Design review: a minibinder against prevent-host-death protein

The binder covered a largely helical surface of the prevent-host-death protein from Eubacteriales. This surface ran from a charged patch, along a helix bearing methionine, leucine and alanine side chains, through a short loop and onto the hydrophobic face of the last helix.

Target sequence: MPVIRPIRELQNTTEISHFAKTLNEPIFITKNGRNDLVLMNDAVYERIMAQNEMYRKLAAAEAEVADGAELLDGMEVLKELRGKYGK

Starting binder, 91 residues: DDFFHFLKNGKKSFKAFLAAKEALYKRLGFSPKEIQKRLSEDELAFELAEHIVGFLKNGGKWPKSLVKTIKSNKHPDIVVEFTEEALKQLD

The predicted pose of the binder on its target:
């Protein structure tokens, strides 16, 4: 369920800021009963942007495959990565 | 997706992992904001691992950019760990 608050709550900046910091999701701000703004703490914004960037990189990887680029043996690469980062 | 459904219904390993991480971060004395940030990073590593398994199911070949994406993740060790655990469920 989305978190929805009327625009008047922005007048209490301390309270709305504290409330937003307790959430892992955006707040939808309504004006005259309609969606107007989206409010989020910086951590939620950073998470959304990091996820967006990851999906952009994954789409580029899909395009690389479609373009016929040289591919690596996935199980061999995973074994090498485990040796470097694993345990 | 079948991979997401399988993980959601069959194992709960991701939920247990996040719960263990949250407990660890609390014991280390991290603030609620730092905990939220670190758990978000853990979630992203898990999501990347899920996509990696999708590549492996499609013939086991990876483009070089996928390897770079793994190495640039904040927690490549977690990405590798989750990828290997997900592959065990497919065998």
């Amino acid at each position: 369920m989305p978190v929805i608050r009327p625009i008047r709550e922005l007048q209490n900046t301390t309270e709305i800021s504290h409330f937003a910091k307790t959430l892992n999701e955006p707040i939808f701000i309504t004006k005259n009963g309609r969606n107007d703004l989206v409010l989020m703490n910086d951590a939620v914004y950073e998470r959304i942007m990091a996820q967006n960037e990851m999906y952009r990189k994954l789409a580029a990887a899909e395009a690389e495959v479609a373009d016929g680029a040289e591919l690596l043996d996935g199980m061999e690469v995973l074994k090498e990565l485990r040796g470097k980062y694993g345990k | 997706d079948d991979f997401f459904h399988f993980l959601k219904n069959g194992k709960k390993s991701f939920k247990a992992f996040l719960a263990a991480k949250e407990a660890l971060y609390k014991r280390l004395g991290f603030s609620p904001k730092e905990i939220q940030k670190r758990l978000s990073e853990d979630e992203l590593a898990f999501e990347l691992a899920e996509h990696i398994v999708g590549f492996l199911k499609n013939g086991g070949k990876w483009p070089k950019s996928l390897v770079k994406t793994i190495k640039s993740n904040k927690h490549p060790d977690i990405v590798v760990e989750f990828t290997e655990e997900a592959l065990k469920q497919l065998d």

Binder helix 3 lay along the target from Asp42 to Glu62. The following binder loop paired its backbone with target Leu72 and Gly74, while helices 4 and 5 reached as far as target Tyr85. All structures and binding outcomes here were computed, and none was measured. Each round mutated the reference, meaning the best binder so far, and only a predicted improvement replaced it.

Round 1. The binder was changed by p.Glu47Lys + p.Trp62Asn, and severe impairment of binding was predicted. Glu47 had hydrogen-bonded to target Gln51 and Tyr55, while Trp62 had rested against target Gly74, Val77 and Leu78. The variant could not be placed reliably on the target. Losing either the polar bonds or the hydrophobic cover could have been responsible.

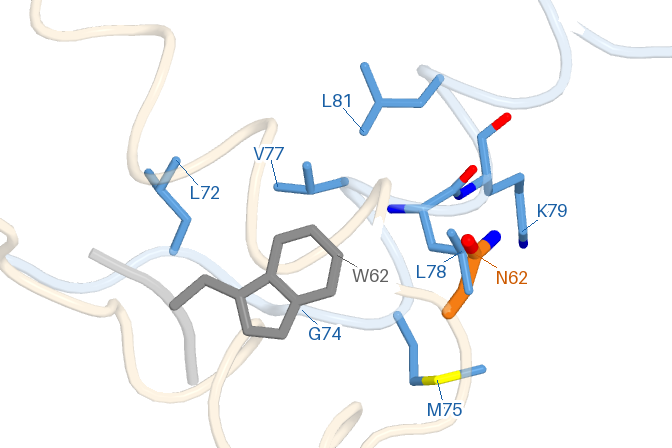
The p.Trp62Asn variant laid onto the reference pose, with the old side chain gray, the new one orange, and target residues including Leu72, Gly74, Val77 and Leu78 blue. These views use one predicted model apiece and draw its polar contacts as dashes; a bond that most other predictions lack is treated as absent in the text.

Round 2. With p.Leu44Tyr in place, the binder was expected to bind worse. In helix 3, Leu44 had touched target Ala50 and Gln51, whereas tyrosine touched Ala50 and Met54. The larger, more polar ring probably fitted less well between the helices.

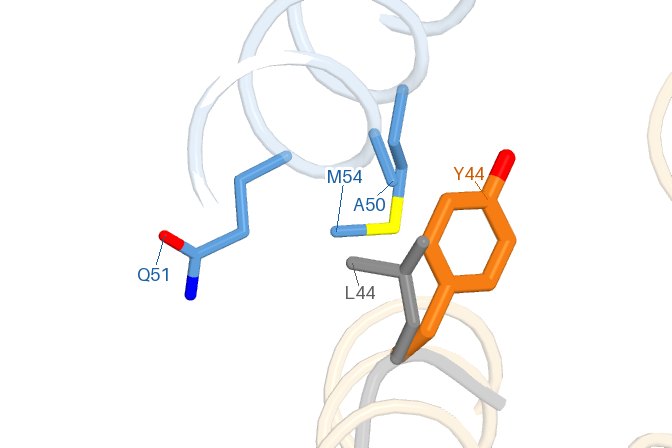
Binder p.Leu44Tyr beside target Ala50, Gln51 and Met54.

Round 3. Judged against the reference, p.Leu44Pro greatly diminished predicted binding. Leucine's contacts with target Ala50 and Gln51 gave way to an uncertain binding mode. Proline lacks the amide hydrogen that a helix needs and probably distorted helix 3.

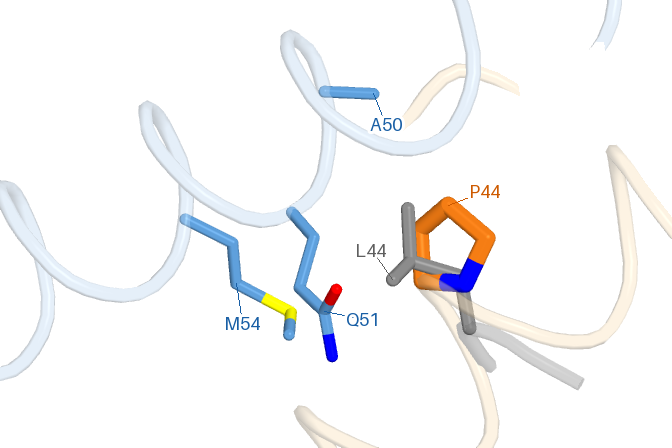
Binder p.Leu44Pro beside target Ala50, Gln51 and Met54.

Round 4. The binder received p.Pro63His + p.Ile70Tyr, and a large loss of modelled binding followed. Loop residue Pro63 had nestled among target Ala61, Glu64, Val65 and Leu71, and Ile70 in helix 4 had met target Leu81. No dependable complex emerged. Either aromatic replacement may have crowded its site, but their effects were not separated.

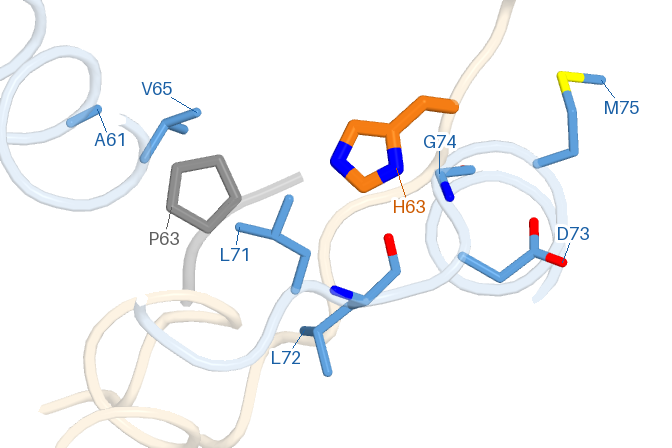
Binder p.Pro63His laid onto the reference pose, near target Ala61, Val65 and Leu71.

Round 5. With p.Glu47Tyr + p.Leu56Ile in place, predicted binding stayed about the same. Position 47 exchanged hydrogen bonds to target Gln51 and Tyr55 for packing against Met54, Tyr55 and Leu58. Further along helix 3, Ile56 lost leucine's contact with target Gly74. The new aromatic packing may have offset these losses, and neither mutation was kept.

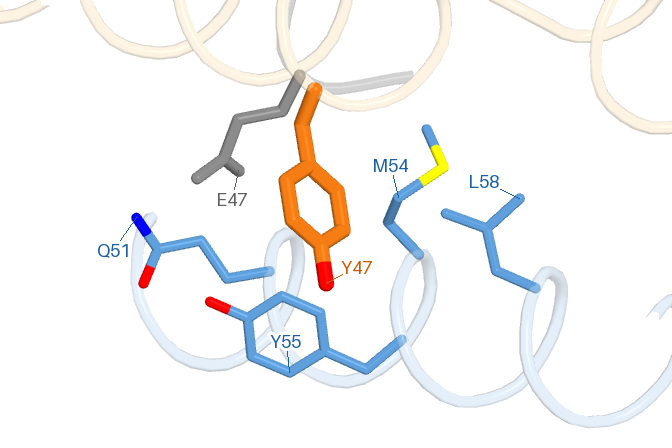
Binder p.Glu47Tyr beside target Gln51, Met54, Tyr55 and Leu58.

Round 6. Compared with the reference, p.Val80His gave far weaker computed binding. Val80 in helix 5 had sat against target Leu81 and Arg82, and the variant had no trustworthy placement. A polar ring seemed a poor substitute for a compact hydrophobic group there.

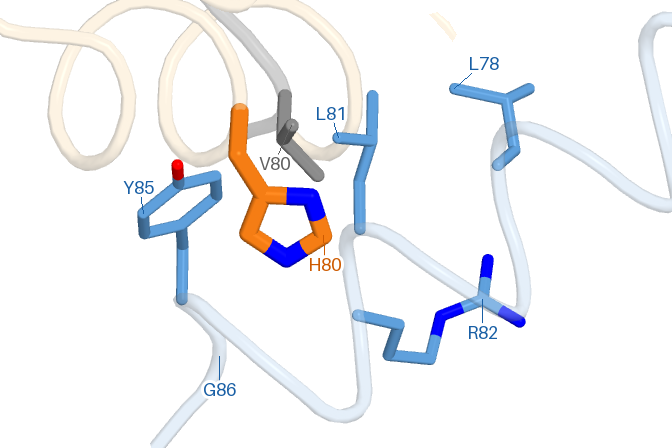
Binder p.Val80His near target Leu78, Leu81, Arg82 and Tyr85.

Round 7. The binder was changed by p.Pro76Val, and the prediction was impaired binding. Both residues touched target Tyr85 from helix 5, but binder Lys71 lost its own contact with that ring. Proline may have helped set the local backbone shape that positioned Lys71.

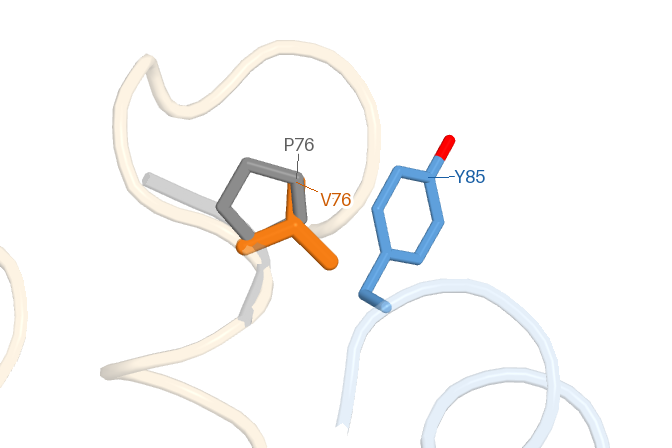
Binder p.Pro76Val beside target Tyr85.

Round 8. With p.Trp62Leu + p.Ser72Glu in place, the binder was predicted to bind better. Leu62 retained the backbone hydrogen bond to target Leu72 and the packing against Gly74 and Val77, though it no longer reached Leu78. In helix 4, Glu72 turned serine's hydrogen bond with target Lys57 into a salt bridge. Charge pairing was a plausible benefit, but neither mutation was tested alone. Both were carried forward in the new reference.

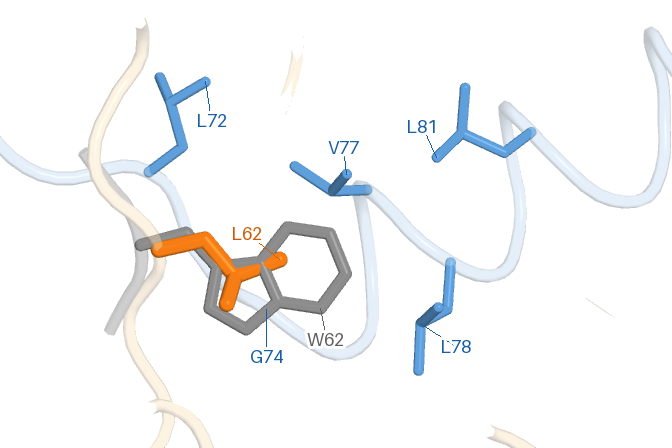
Binder p.Trp62Leu near target Leu72, Gly74, Val77 and Leu78.

Round 9. Judged against that reference, p.Pro63Asp diminished predicted binding. Of proline's packing partners, target Ala61, Glu64 and Val65, aspartate kept only Val65, and its negative charge lay close to Glu64. Binder Lys64 lost its backbone hydrogen bond to target Glu64, and binder Phe55 left target Ala61 and Val65. Repulsion and a looser loop may both have contributed.

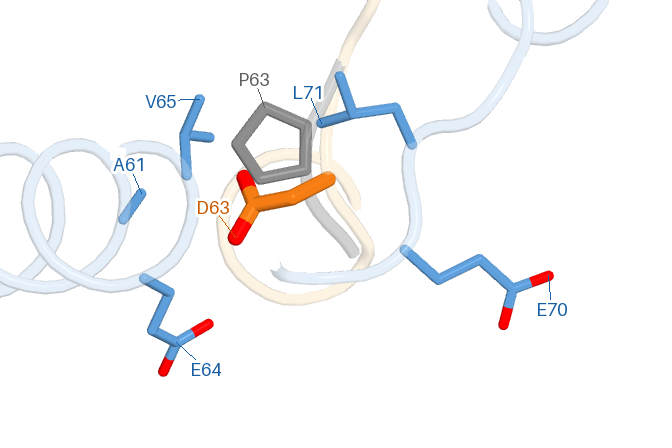
Binder p.Pro63Asp near target Ala61, Glu64 and Val65.

Round 10. The binder received p.Leu62Tyr, and computed binding fell sharply. Tyrosine preserved leucine's contacts with target Leu72, Gly74 and Val77, so those did not explain the result. Nearby, binder Lys64 and Ser65 both lost backbone hydrogen bonds to target Glu64, suggesting a shifted loop. Bulk alone was an unlikely cause, since the original tryptophan had allowed both bonds.

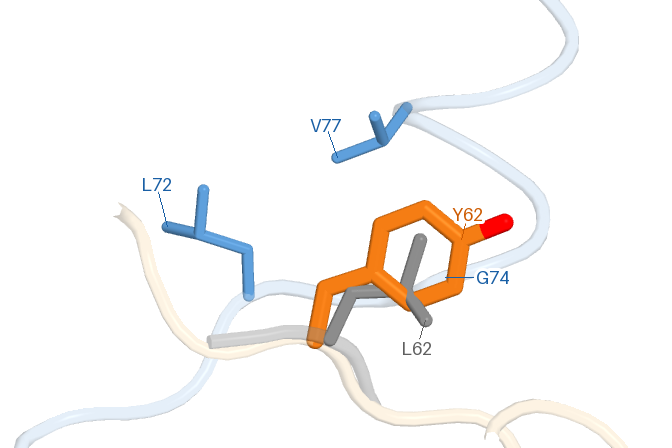
Binder p.Leu62Tyr beside target Leu72, Gly74 and Val77.

Round 11. With p.His51Tyr in place, the binder was expected to bind about as well as before. This helix 3 position kept its contact with target Leu58 and added packing and a hydrogen bond to target Glu62. Binder Phe55 lost contact with target Ala61, perhaps cancelling the gain, and histidine was retained.

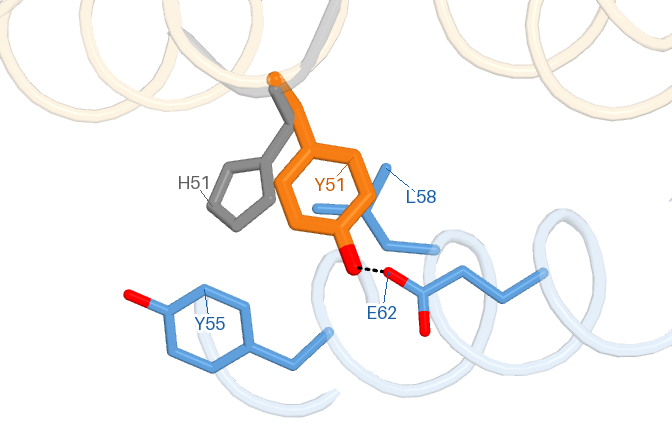
Binder p.His51Tyr beside target Tyr55, Leu58 and Glu62.

Round 12. Relative to the reference, p.Pro63Lys conferred much poorer predicted binding. Lysine kept proline's partners, reached target Leu71 and hydrogen-bonded to the backbone of target Ala61 and Glu62. As with aspartate, however, binder Phe55 lost packing and binder Lys64 lost its backbone bond to target Glu64. Similar damage from opposite charges suggested that proline's shape and rigidity mattered more than added contacts.

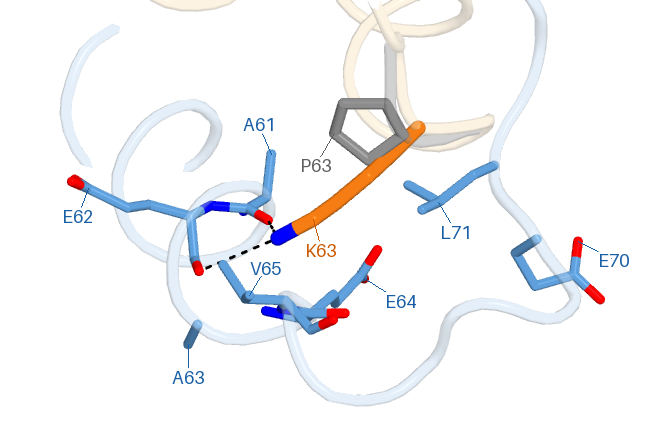
Binder p.Pro63Lys near target Ala61, Glu62, Glu64, Val65 and Leu71.

Round 13. The binder was changed by p.Gln36Phe, and enhancement of binding was predicted. Gln36 in helix 3 had hydrogen-bonded to target Asn24 and the Leu23 backbone. Phenylalanine gave up those bonds, kept the packing against target Asn24 and Ala43, and extended it to Val44 and Arg47. Covering this partly nonpolar patch was apparently worth more than polar bonds that water could also supply. The mutation joined the reference.

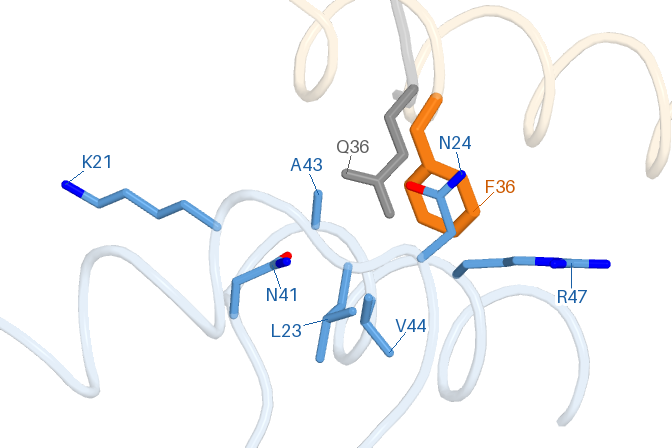
Binder p.Gln36Phe near target Leu23, Asn24, Ala43, Val44 and Arg47.

Round 14. With p.Val67Phe + p.Glu84Trp in place, modelled binding was essentially unchanged. In helix 4, Phe67 added target Leu72, Glu80 and Leu81 to valine's contact with Val77. In helix 5, Trp84 spread over target Met75, Leu78, Lys79 and Arg82 but forfeited glutamate's salt bridge to Arg82. Broader packing may only have balanced that loss, and the pair was not kept.

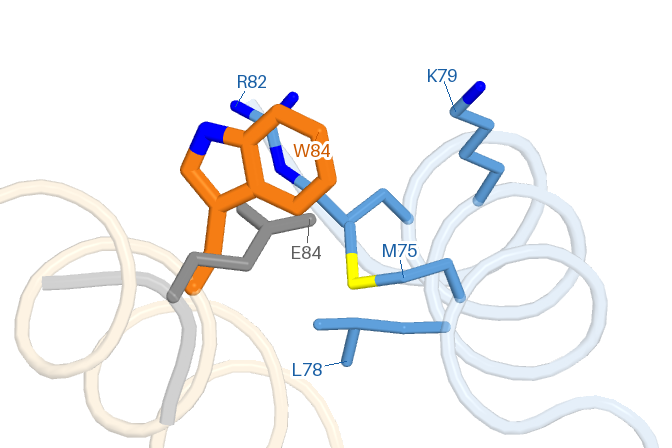
Binder p.Glu84Trp beside target Met75, Leu78, Lys79 and Arg82.

Round 15. Judged against the reference, p.Lys71Asn weakened predicted binding. Lys71 in helix 4 had lain against target Leu81 and Tyr85, despite the nearby positive charge of target Lys84. Asparagine instead hydrogen-bonded to Lys84 and Tyr85, while binder Asp77 lost contact with Tyr85. Lysine's long aliphatic stem probably offered more than the new bonds and the relief of repulsion.

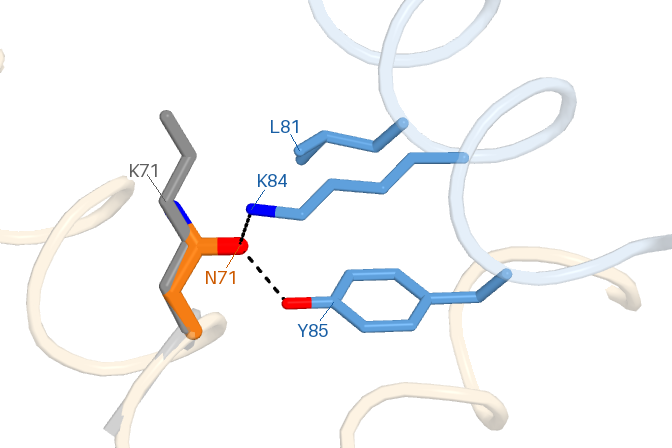
Binder p.Lys71Asn beside target Leu81, Lys84 and Tyr85.

Round 16. The binder received p.Leu62Ile + p.Glu72Pro, and severe impairment of computed binding followed. Ile62 kept the backbone bond to target Leu72 but lost contact with Val77. Pro72 gave up the salt bridge to target Lys57 and touched target Tyr85 instead, suggesting a rearranged helix 4. The cost could not be assigned to either mutation alone.

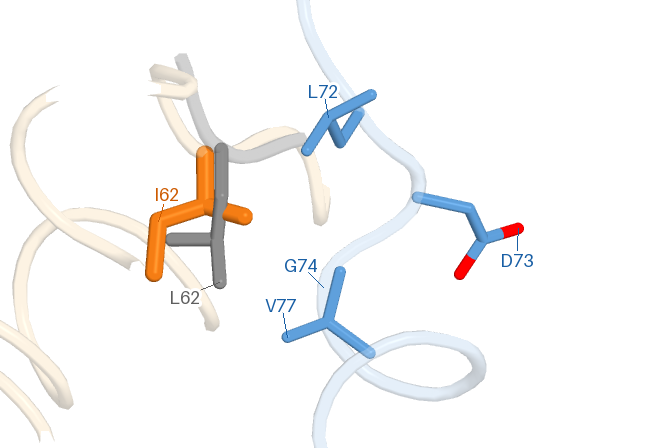
Binder p.Leu62Ile near target Leu72, Gly74 and Val77.

Round 17. With p.Glu47His in place, the binder was expected to bind worse. Glutamate had hydrogen-bonded to target Gln51 and Tyr55 and leaned on Met54 and Tyr55, whereas histidine only grazed Tyr55. Unlike tyrosine in round 5, it supplied almost no replacement packing, which may explain the difference.

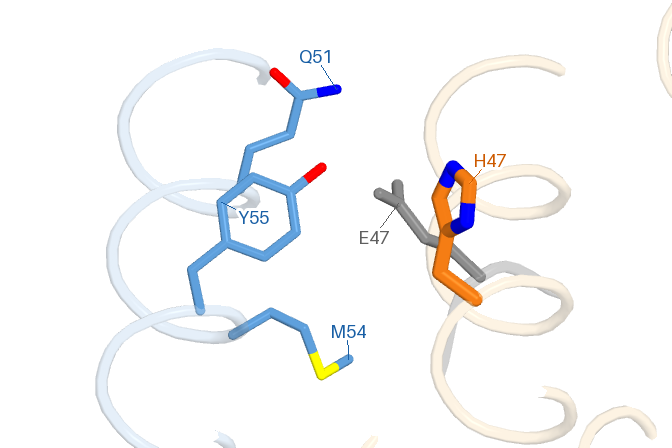
Binder p.Glu47His beside target Gln51, Met54 and Tyr55.

The best design overall came from round 13 and carried p.Gln36Phe + p.Trp62Leu + p.Ser72Glu. It was predicted to bind far better than the starting binder, with a confidently modelled interface.

Final binder: DDFFHFLKNGKKSFKAFLAAKEALYKRLGFSPKEIFKRLSEDELAFELAEHIVGFLKNGGKLPKSLVKTIKENKHPDIVVEFTEEALKQLD

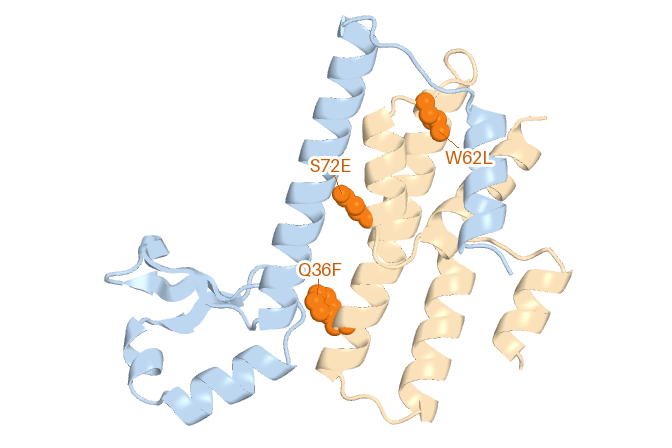
The final complex, with the target pale blue, the binder pale orange and the side chains changed by p.Gln36Phe + p.Trp62Leu + p.Ser72Glu as orange spheres.

Along binder helix 3, the predictions favored phenylalanine at 36 over target Ala43 and Val44, leucine at 44 against target Ala50, and glutamate at 47 bonded to target Gln51 and Tyr55. Tyrosine was tolerated at binder position 51 and, alongside p.Leu56Ile, at 47. In the binder loop they favored leucine at 62 and proline at 63, with the neighboring backbone bonds to target Glu64 and Leu72 intact. Leu62 gained over tryptophan only as part of a pair with Glu72, the acidic partner for target Lys57. Against the target's last helix, they favored a long side chain at binder position 71, proline at 76 and a compact hydrophobic residue at 80.

The predictions disfavored proline within binder helix 3, charged residues at 63, tyrosine at 44 or 62, and histidine at 47 or 80. Extra contacts brought no predicted gain when they came at the expense of the loop's backbone bonds or an existing salt bridge.